The starting design is a 126-residue nanobody with no settled position on its target, a DUF1508 domain-containing protein from Sphingomonadales. All structures and outcomes described here are computed predictions, not laboratory measurements.

Target sequence: MASNGPVKPFLIQKDDNGNFRLTVRTTRYNSIGYPIVSSKLQDEVFETQSAAKSFARKNFNAEAGEYATK

Starting design: EVQLLESGGGLVQAGDSLRLSCAASGRTSRIAAVGWFRQAPGKEREFVAAIELLFGSTYYADSVKGRFTISRDNAKNTVYLQMNSLKPEDTAIYYCAAILLNEPFNLGIPGDYAYWGQGTQVTVSS

Modelled complex:
């Protein structure tokens, strides 16, 4: 059985133009334990990964260890 | 850290409507969802309704579907529970509670909620 483990809440990925984008994700479990992941790409575009992390800290109180690249 | 404050409870008659408010203060940007639970004397705390704040999705216990509506005003950091067609069995202390963004959660499980209000009494007389 594949893991139903959680995704990290702050996904930072580089787009085709070389810029970084931030996606915020949540995982909830339904009554039978099936994980449901919701995600929302933020409108902002960042020149660096560090800028995306700063935005996440300011606007979502992101903590160390809560970031992912995939 | 988050503080939650319920208001709007009171004594009403069966068939009346009442709106509860859950005002959040503190570090509210990490709140992923807000839920309402209720507890009647001698009973366990039961799920009533929840809203996922980032996505707007709403969820209801079967006993309140069609009568209760959960909503939010993000500018005021406040979640509302509109309770219509109230019945004596709706009598309970109503608690709001918040789930934080950093862990997976089940909306119906009280233990998944990190912060709780102190509760507001709703009493529905026949």
């Amino acid at each position: 059985m594949a893991s139903n483990g959680p995704v990290k809440p702050f996904l930072i990925q580089k787009d085709d133009n070389g810029n970084f984008r931030l996606t915020v994700r949540t995982t909830r479990y339904n009554s039978i334990g099936y994980p449901i992941v919701s995600s929302k790409l933020q409108d902002e575009v960042f020149e660096t990964q560090s800028a995306a992390k700063s935005f996440a800290r300011k606007n979502f109180n992101a903590e160390a260890g809560e970031y992912a690249t995939k | 850290e988050v503080q939650l404050l319920e208001s709007g409870g009171g004594l009403v008659q069966a068939g009346d409507s009442l709106r509860l408010s859950c005002a959040a203060s503190g570090r509210t940007s990490r709140i992923a969802a807000v839920g309402w639970f209720r507890q009647a004397p001698g009973k366990e705390r039961e799920f009533v309704a929840a809203i996922e704040l980032l996505f707007g999705s709403t969820y209801y216990a079967d006993s309140v579907k069609g009568r209760f509506t959960i909503s939010r005003d993000n500018a005021k950091n406040t979640v509302y529970l509109q309770m219509n067609s109230l019945k004596p069995e709706d009598t309970a202390i109503y608690y709001c509670a918040a789930i934080l963004l950093n862990e997976p959660f089940n909306l119906g499980i009280p233990g998944d909620y990190a912060y709780w209000g102190q509760g507001t009494q709703v009493t529905v007389s026949s």

Residues are numbered sequentially along each chain, not by an antibody scheme. Each variant is compared with the template, meaning the best design up to that point.

## L101K

Leu101, in the binder's CDR3 loop, is replaced by lysine. Its partners are unknown, since the starting design cannot be placed reliably. Against the target, the L101K form is predicted to perform worse than the template. Its placement is also uncertain, so no contact explains the cost of adding this charge. Leucine stays.

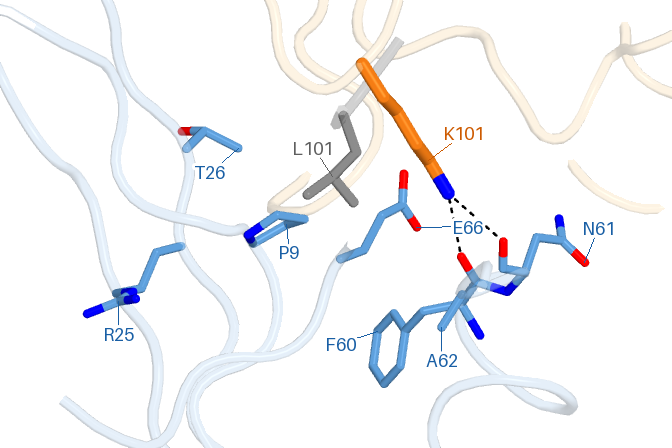
L101K, with the old side chain in gray, the new one in orange and target residues, including Pro9, Thr26 and Phe60, in blue. Only one of the repeated predictions is pictured each time, with dashes for its possible hydrogen bonds; the text goes by what most predictions agree on, which may be fewer bonds.

## I109K

The binder's Ile109, also in CDR3 and without assignable partners, becomes lysine. The variant's affinity is estimated to be higher than the template's, and I109K is carried forward. The binder now takes up a defined position, yet Lys109 makes no consistent contact with the target. The effect may be indirect, perhaps through the conformation of CDR3.

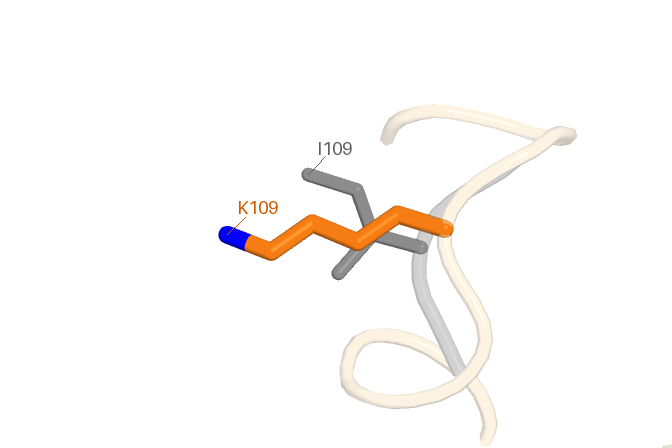
I109K, with no target residue near enough to be drawn.

## Y59D

Aspartate replaces the binder's Tyr59, a CDR2 residue that lies against target Arg28 and hydrogen-bonds to it. With Y59D, the binder is expected to bind far less avidly, and it no longer has a dependable placement. Although aspartate complements arginine in charge, it is short and probably cannot reproduce the tyrosine's reach or broad packing surface.

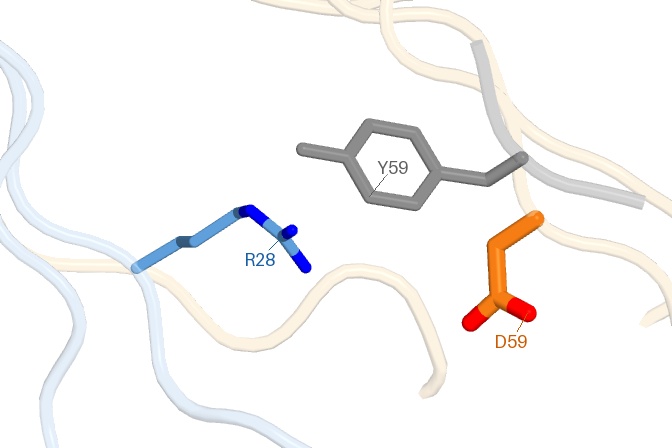
Y59D beside target Arg28.

## F55L

Phe55 of the binder's CDR2, which rests on the target strand residues Thr26, Ser38, Ser39 and Lys40, becomes leucine. The modelled grip on the target tightens, and F55L joins the template. Leu55 touches only target Ser38, but its binder neighbor Leu54 gains contacts with target Arg25, Ser38 and Ser39. The smaller side chain seems to make room for that neighbor to settle onto the strands.

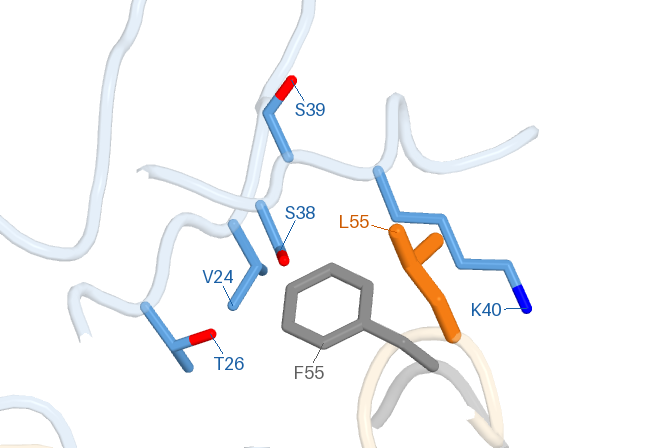
F55L with target Val24, Thr26, Ser38, Ser39 and Lys40.

## L55R

The binder's new Leu55, in contact with target Ser38, is changed to arginine. Set against the template, this variant's predicted binding is much inferior, and no reliable arrangement of the complex emerges. Both phenylalanine and leucine allow a defined complex, so the difficulty may be a long, positively charged side chain close to target Lys40.

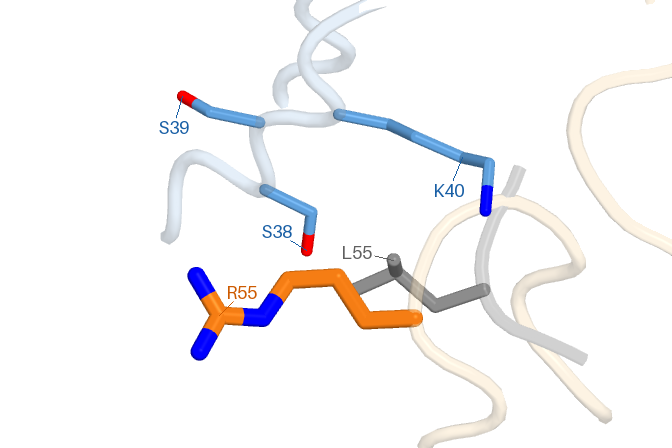
L55R near target Ser38, Ser39 and Lys40.

## S29G

Glycine replaces the binder's Ser29, a CDR1 residue that touches target Phe60 in a helix and hydrogen-bonds to the adjoining loop residue Asn61. In the prediction, S29G appears to boost binding greatly, and it is retained. Gly29 bonds to target Asn61 through its backbone, while binder Arg27 gains a hydrogen bond to the Asn61 main chain. Glycine's small size and conformational freedom probably let CDR1 fit this loop more closely.

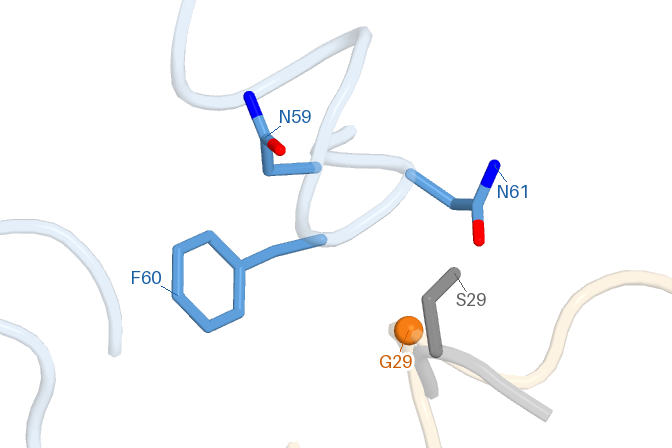
S29G with target Asn59, Phe60 and Asn61.

## L54H

Leu54 in the binder's CDR2 lies across target Val24, Arg25, Ser38, Ser39 and Lys40, and is replaced by histidine. The L54H form is predicted to perform far worse than the template, and its position on the target becomes uncertain. A flat, polar ring is probably a poor substitute for a branched hydrocarbon against the valine and the aliphatic portions of the surrounding residues.

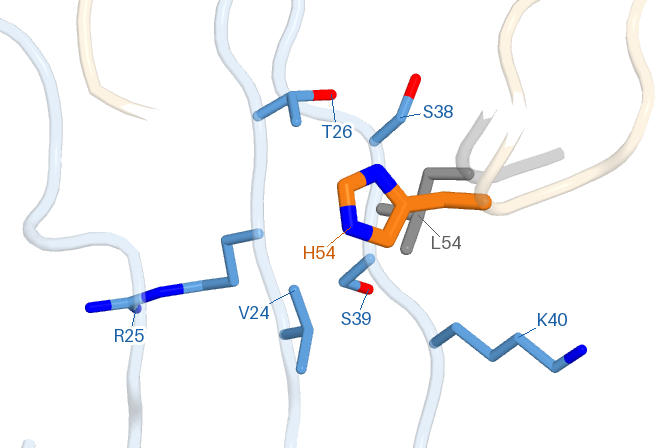
L54H among target Val24 to Thr26 and Ser38 to Lys40.

## Y59I

The binder's Tyr59, with its packing and hydrogen bond to target Arg28, now becomes isoleucine. Affinity is estimated to be much lower than the template's. Ile59 has no persistent target partner. Binder Leu101 gains contact with target Thr26 and binder Leu107 with target Arg28, while binder Phe105 loses its packing against target Thr27. Since neither aspartate nor isoleucine substitutes, the position seems to need tyrosine's ring, its hydroxyl or both.

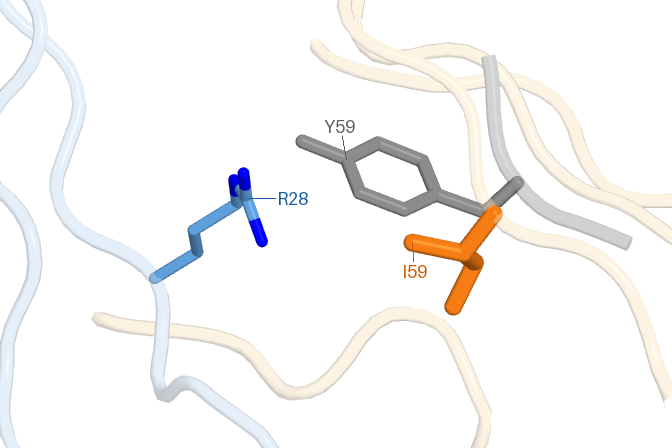
Y59I beside target Arg28.

## L54F

Phenylalanine takes the place of binder Leu54, which spans the target strands bearing Val24 and Lys40. With L54F, the binder is expected to hold the target far less avidly, and it cannot be positioned with confidence. Hydrophobicity alone is apparently insufficient. Together with the histidine result, this suggests that the site suits leucine's shape and accommodates rigid rings poorly.

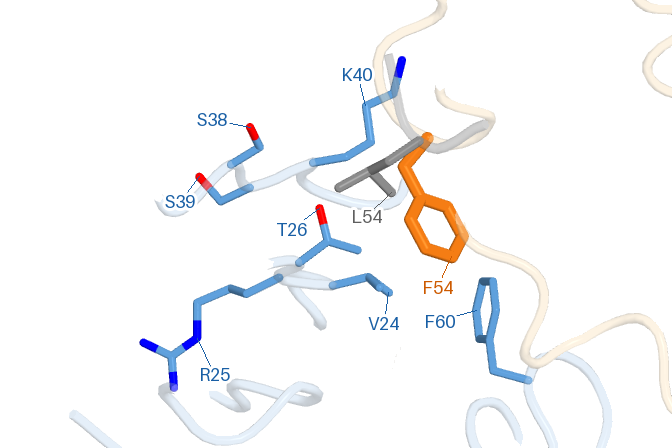
L54F with target Val24 to Thr26, Ser38 to Lys40, and Phe60.

## F105V

Valine replaces Phe105 in the binder's CDR3. The phenylalanine lies along target Thr26, Thr27 and Arg28, and its backbone hydrogen-bonds to those of target Thr27 and Tyr29, as in paired β-strands. The computed grip loosens sharply. Val105 keeps only the bond to Tyr29, the binder shifts, and its Leu101 parts from target Pro9. A large side chain here probably helps keep the backbones aligned.

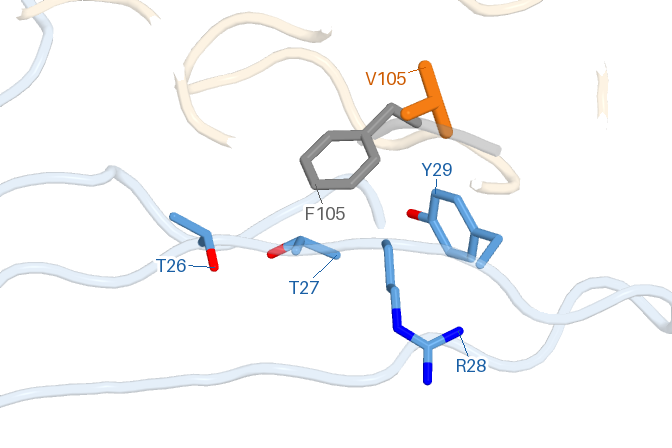
F105V along target Thr26, Thr27, Arg28 and Tyr29.

## R27Y

Arg27 in the binder's CDR1 becomes tyrosine. The arginine touches target Asn61, hydrogen-bonds to its backbone and forms a salt bridge with target Glu63. Compared with the template, the variant's predicted binding is markedly inferior. Tyr27 still touches Asn61, but the hydrogen bond and salt bridge are gone. This acidic loop appears to favor a positively charged hydrogen-bond donor over bulk alone.

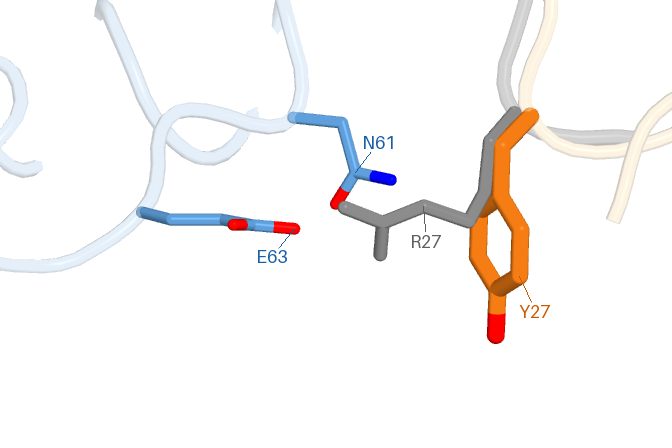
R27Y with target Asn61 and Glu63.

## F105Y

The binder's Phe105, which follows the target strand from Thr26 to Tyr29, is replaced by tyrosine. F105Y appears to boost modelled binding and enters the template. Tyr105 preserves the packing and backbone pairing. Elsewhere, binder Glu52 gains a salt bridge with target Arg28, while binder Leu54 and Leu55 lose contact with target Arg25 and Ser38, respectively. The added hydroxyl has no evident target partner, so the benefit may come from a small adjustment that favors the salt bridge.

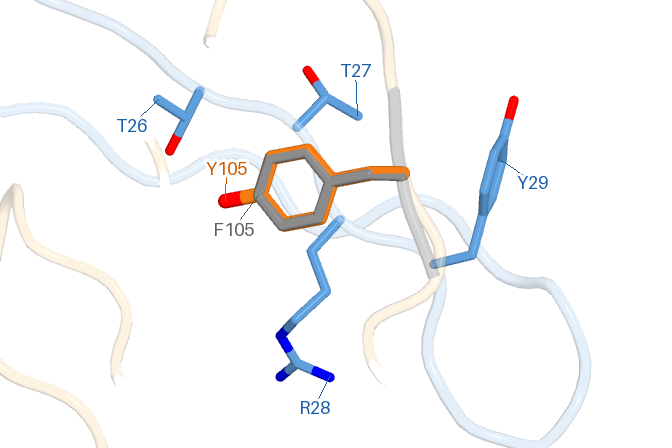
F105Y along target Thr26, Thr27, Arg28 and Tyr29.

## G29S

Binder Gly29, whose backbone bonds to target Asn61, is returned to serine. The G29S form is predicted to perform far worse than the template. Ser29 again touches target Phe60 and bonds to Asn61, but binder Arg27 loses its bond to the Asn61 backbone, and binder Arg30 loses its salt bridge with target Glu63. The reversal supports the idea that glycine helps by letting the nearby arginines engage.

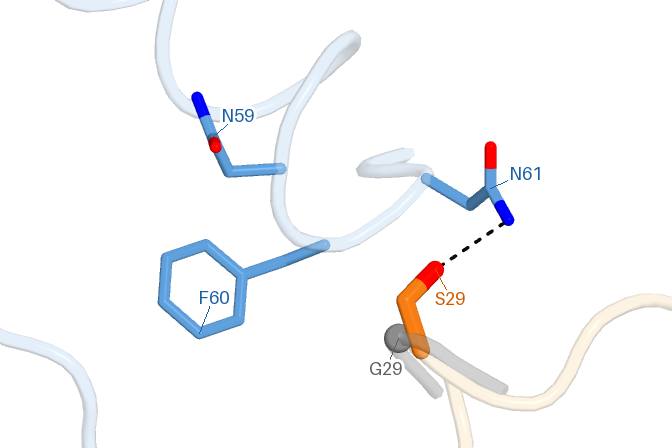
G29S with target Asn59, Phe60 and Asn61.

## L101I

The binder's Leu101, now resting against target Pro9 and Phe10, becomes isoleucine. Estimated affinity is close to that of the template, which keeps its leucine. Ile101 retains these partners and also reaches target Thr26. This nonpolar patch seems to accept either isomer, and the additional contact brings no evident advantage.

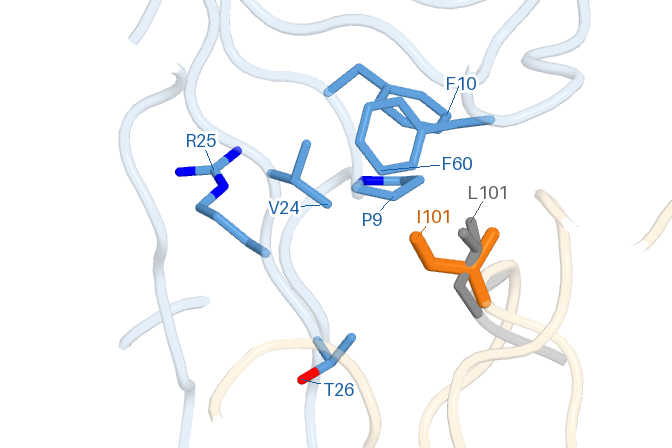
L101I with nearby target residues including Pro9, Phe10 and Thr26.

## E52Y

Tyrosine replaces Glu52, the binder CDR2 residue that forms a salt bridge with target Arg28. With E52Y, the binder is expected to bind much less avidly, and it has no well-defined placement. Loss of the charge pairing is a likely cause, although crowding by the larger ring may contribute.

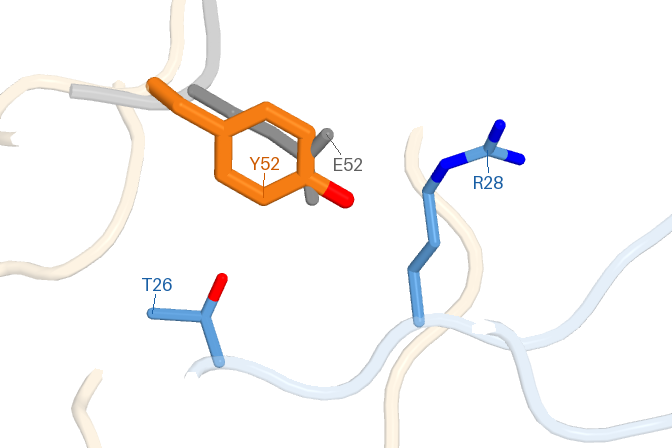
E52Y near target Thr26 and Arg28.

## P104N

Pro104 in the binder's CDR3, nestled against target Pro6, Thr27 and Tyr29, becomes asparagine. The predicted grip loosens considerably. Asn104 touches and hydrogen-bonds to Tyr29 but gives up the other partners. Binder Leu55 regains target Ser38, while binder Leu101 loses target Pro9. The new hydrogen bond apparently cannot make up for proline's compact packing and its restraint on the backbone.

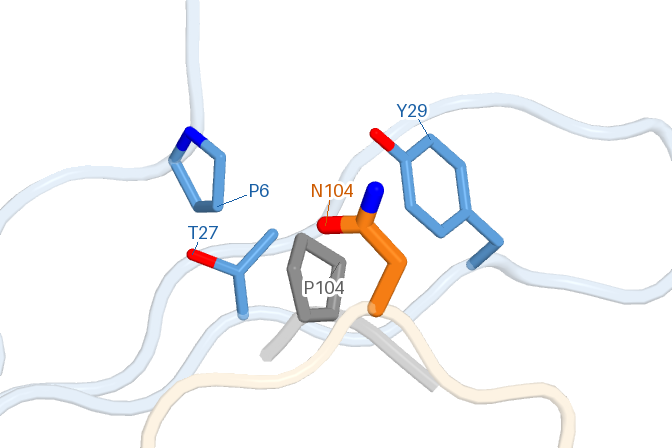
P104N with target Pro6, Thr27 and Tyr29.

## P104Y

The same binder proline, against target Pro6, Thr27 and Tyr29, is replaced by tyrosine. Set beside the template, the variant's computed binding is far inferior. Tyr104 keeps those partners, adds target Gly5 and Pro35, and hydrogen-bonds to the Gly5 backbone. Binder Asn102 also gains a bond to target Glu66. However, binder Arg30 loses its salt bridge to target Glu63, and binder Leu101 again loses target Pro9. Both replacements suggest that proline maintains a loop shape worth more than added local contacts.

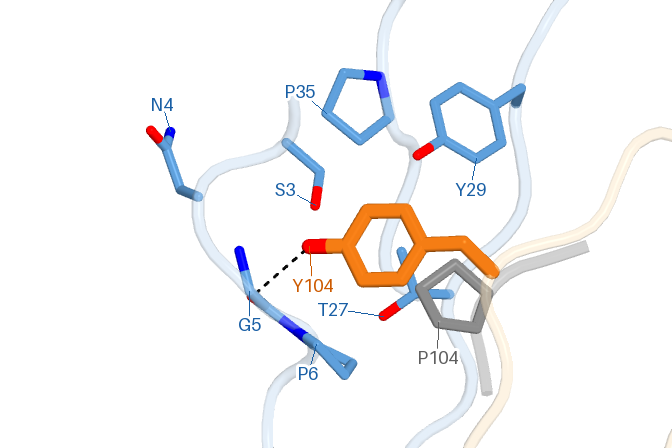
P104Y with target residues including Gly5, Pro6, Thr27, Tyr29 and Pro35.

## The resulting design

The best design overall is S29G/F55L/F105Y/I109K. It is predicted to bind far better than the starting design, and its interface is modelled with confidence.

Final design: EVQLLESGGGLVQAGDSLRLSCAASGRTGRIAAVGWFRQAPGKEREFVAAIELLLGSTYYADSVKGRFTISRDNAKNTVYLQMNSLKPEDTAIYYCAAILLNEPYNLGKPGDYAYWGQGTQVTVSS

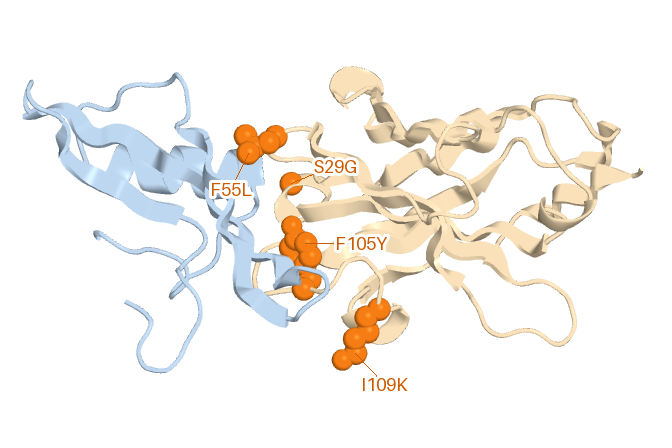
The whole final complex, with the target in pale blue, the binder in pale orange and the side chains that differ from the start as orange spheres.

## What the target asks of a binder

Along the target strand from Thr26 to Tyr29, the predictions favor backbone pairing supported by an aromatic residue at binder position 105, preferably tyrosine, with proline at 104. Target Arg28 is a focus of recognition, met by the binder's acidic Glu52, its hydrogen-bonding Tyr59, and packing from its Tyr105 and Leu107.

At the target loop containing Asn61, Glu63 and Glu66, they favor positive charge from binder Arg27 and Arg30, with glycine at 29. Aliphatic side chains suit the remaining patches: binder Leu54 and Leu55 near target Lys40, and leucine or isoleucine at binder position 101 against target Pro9 and Phe10. Lysine is preferred to isoleucine at binder position 109, for reasons the contacts do not reveal.

In the binder, the predictions argue against rings at 54, positive charge at 55 or 101, serine at 29, valine at 105, and giving up Arg27, Glu52, Tyr59 or Pro104 for the alternatives tried. They favor side chains that let the rest of the interface engage, even when the residue itself touches less of the target.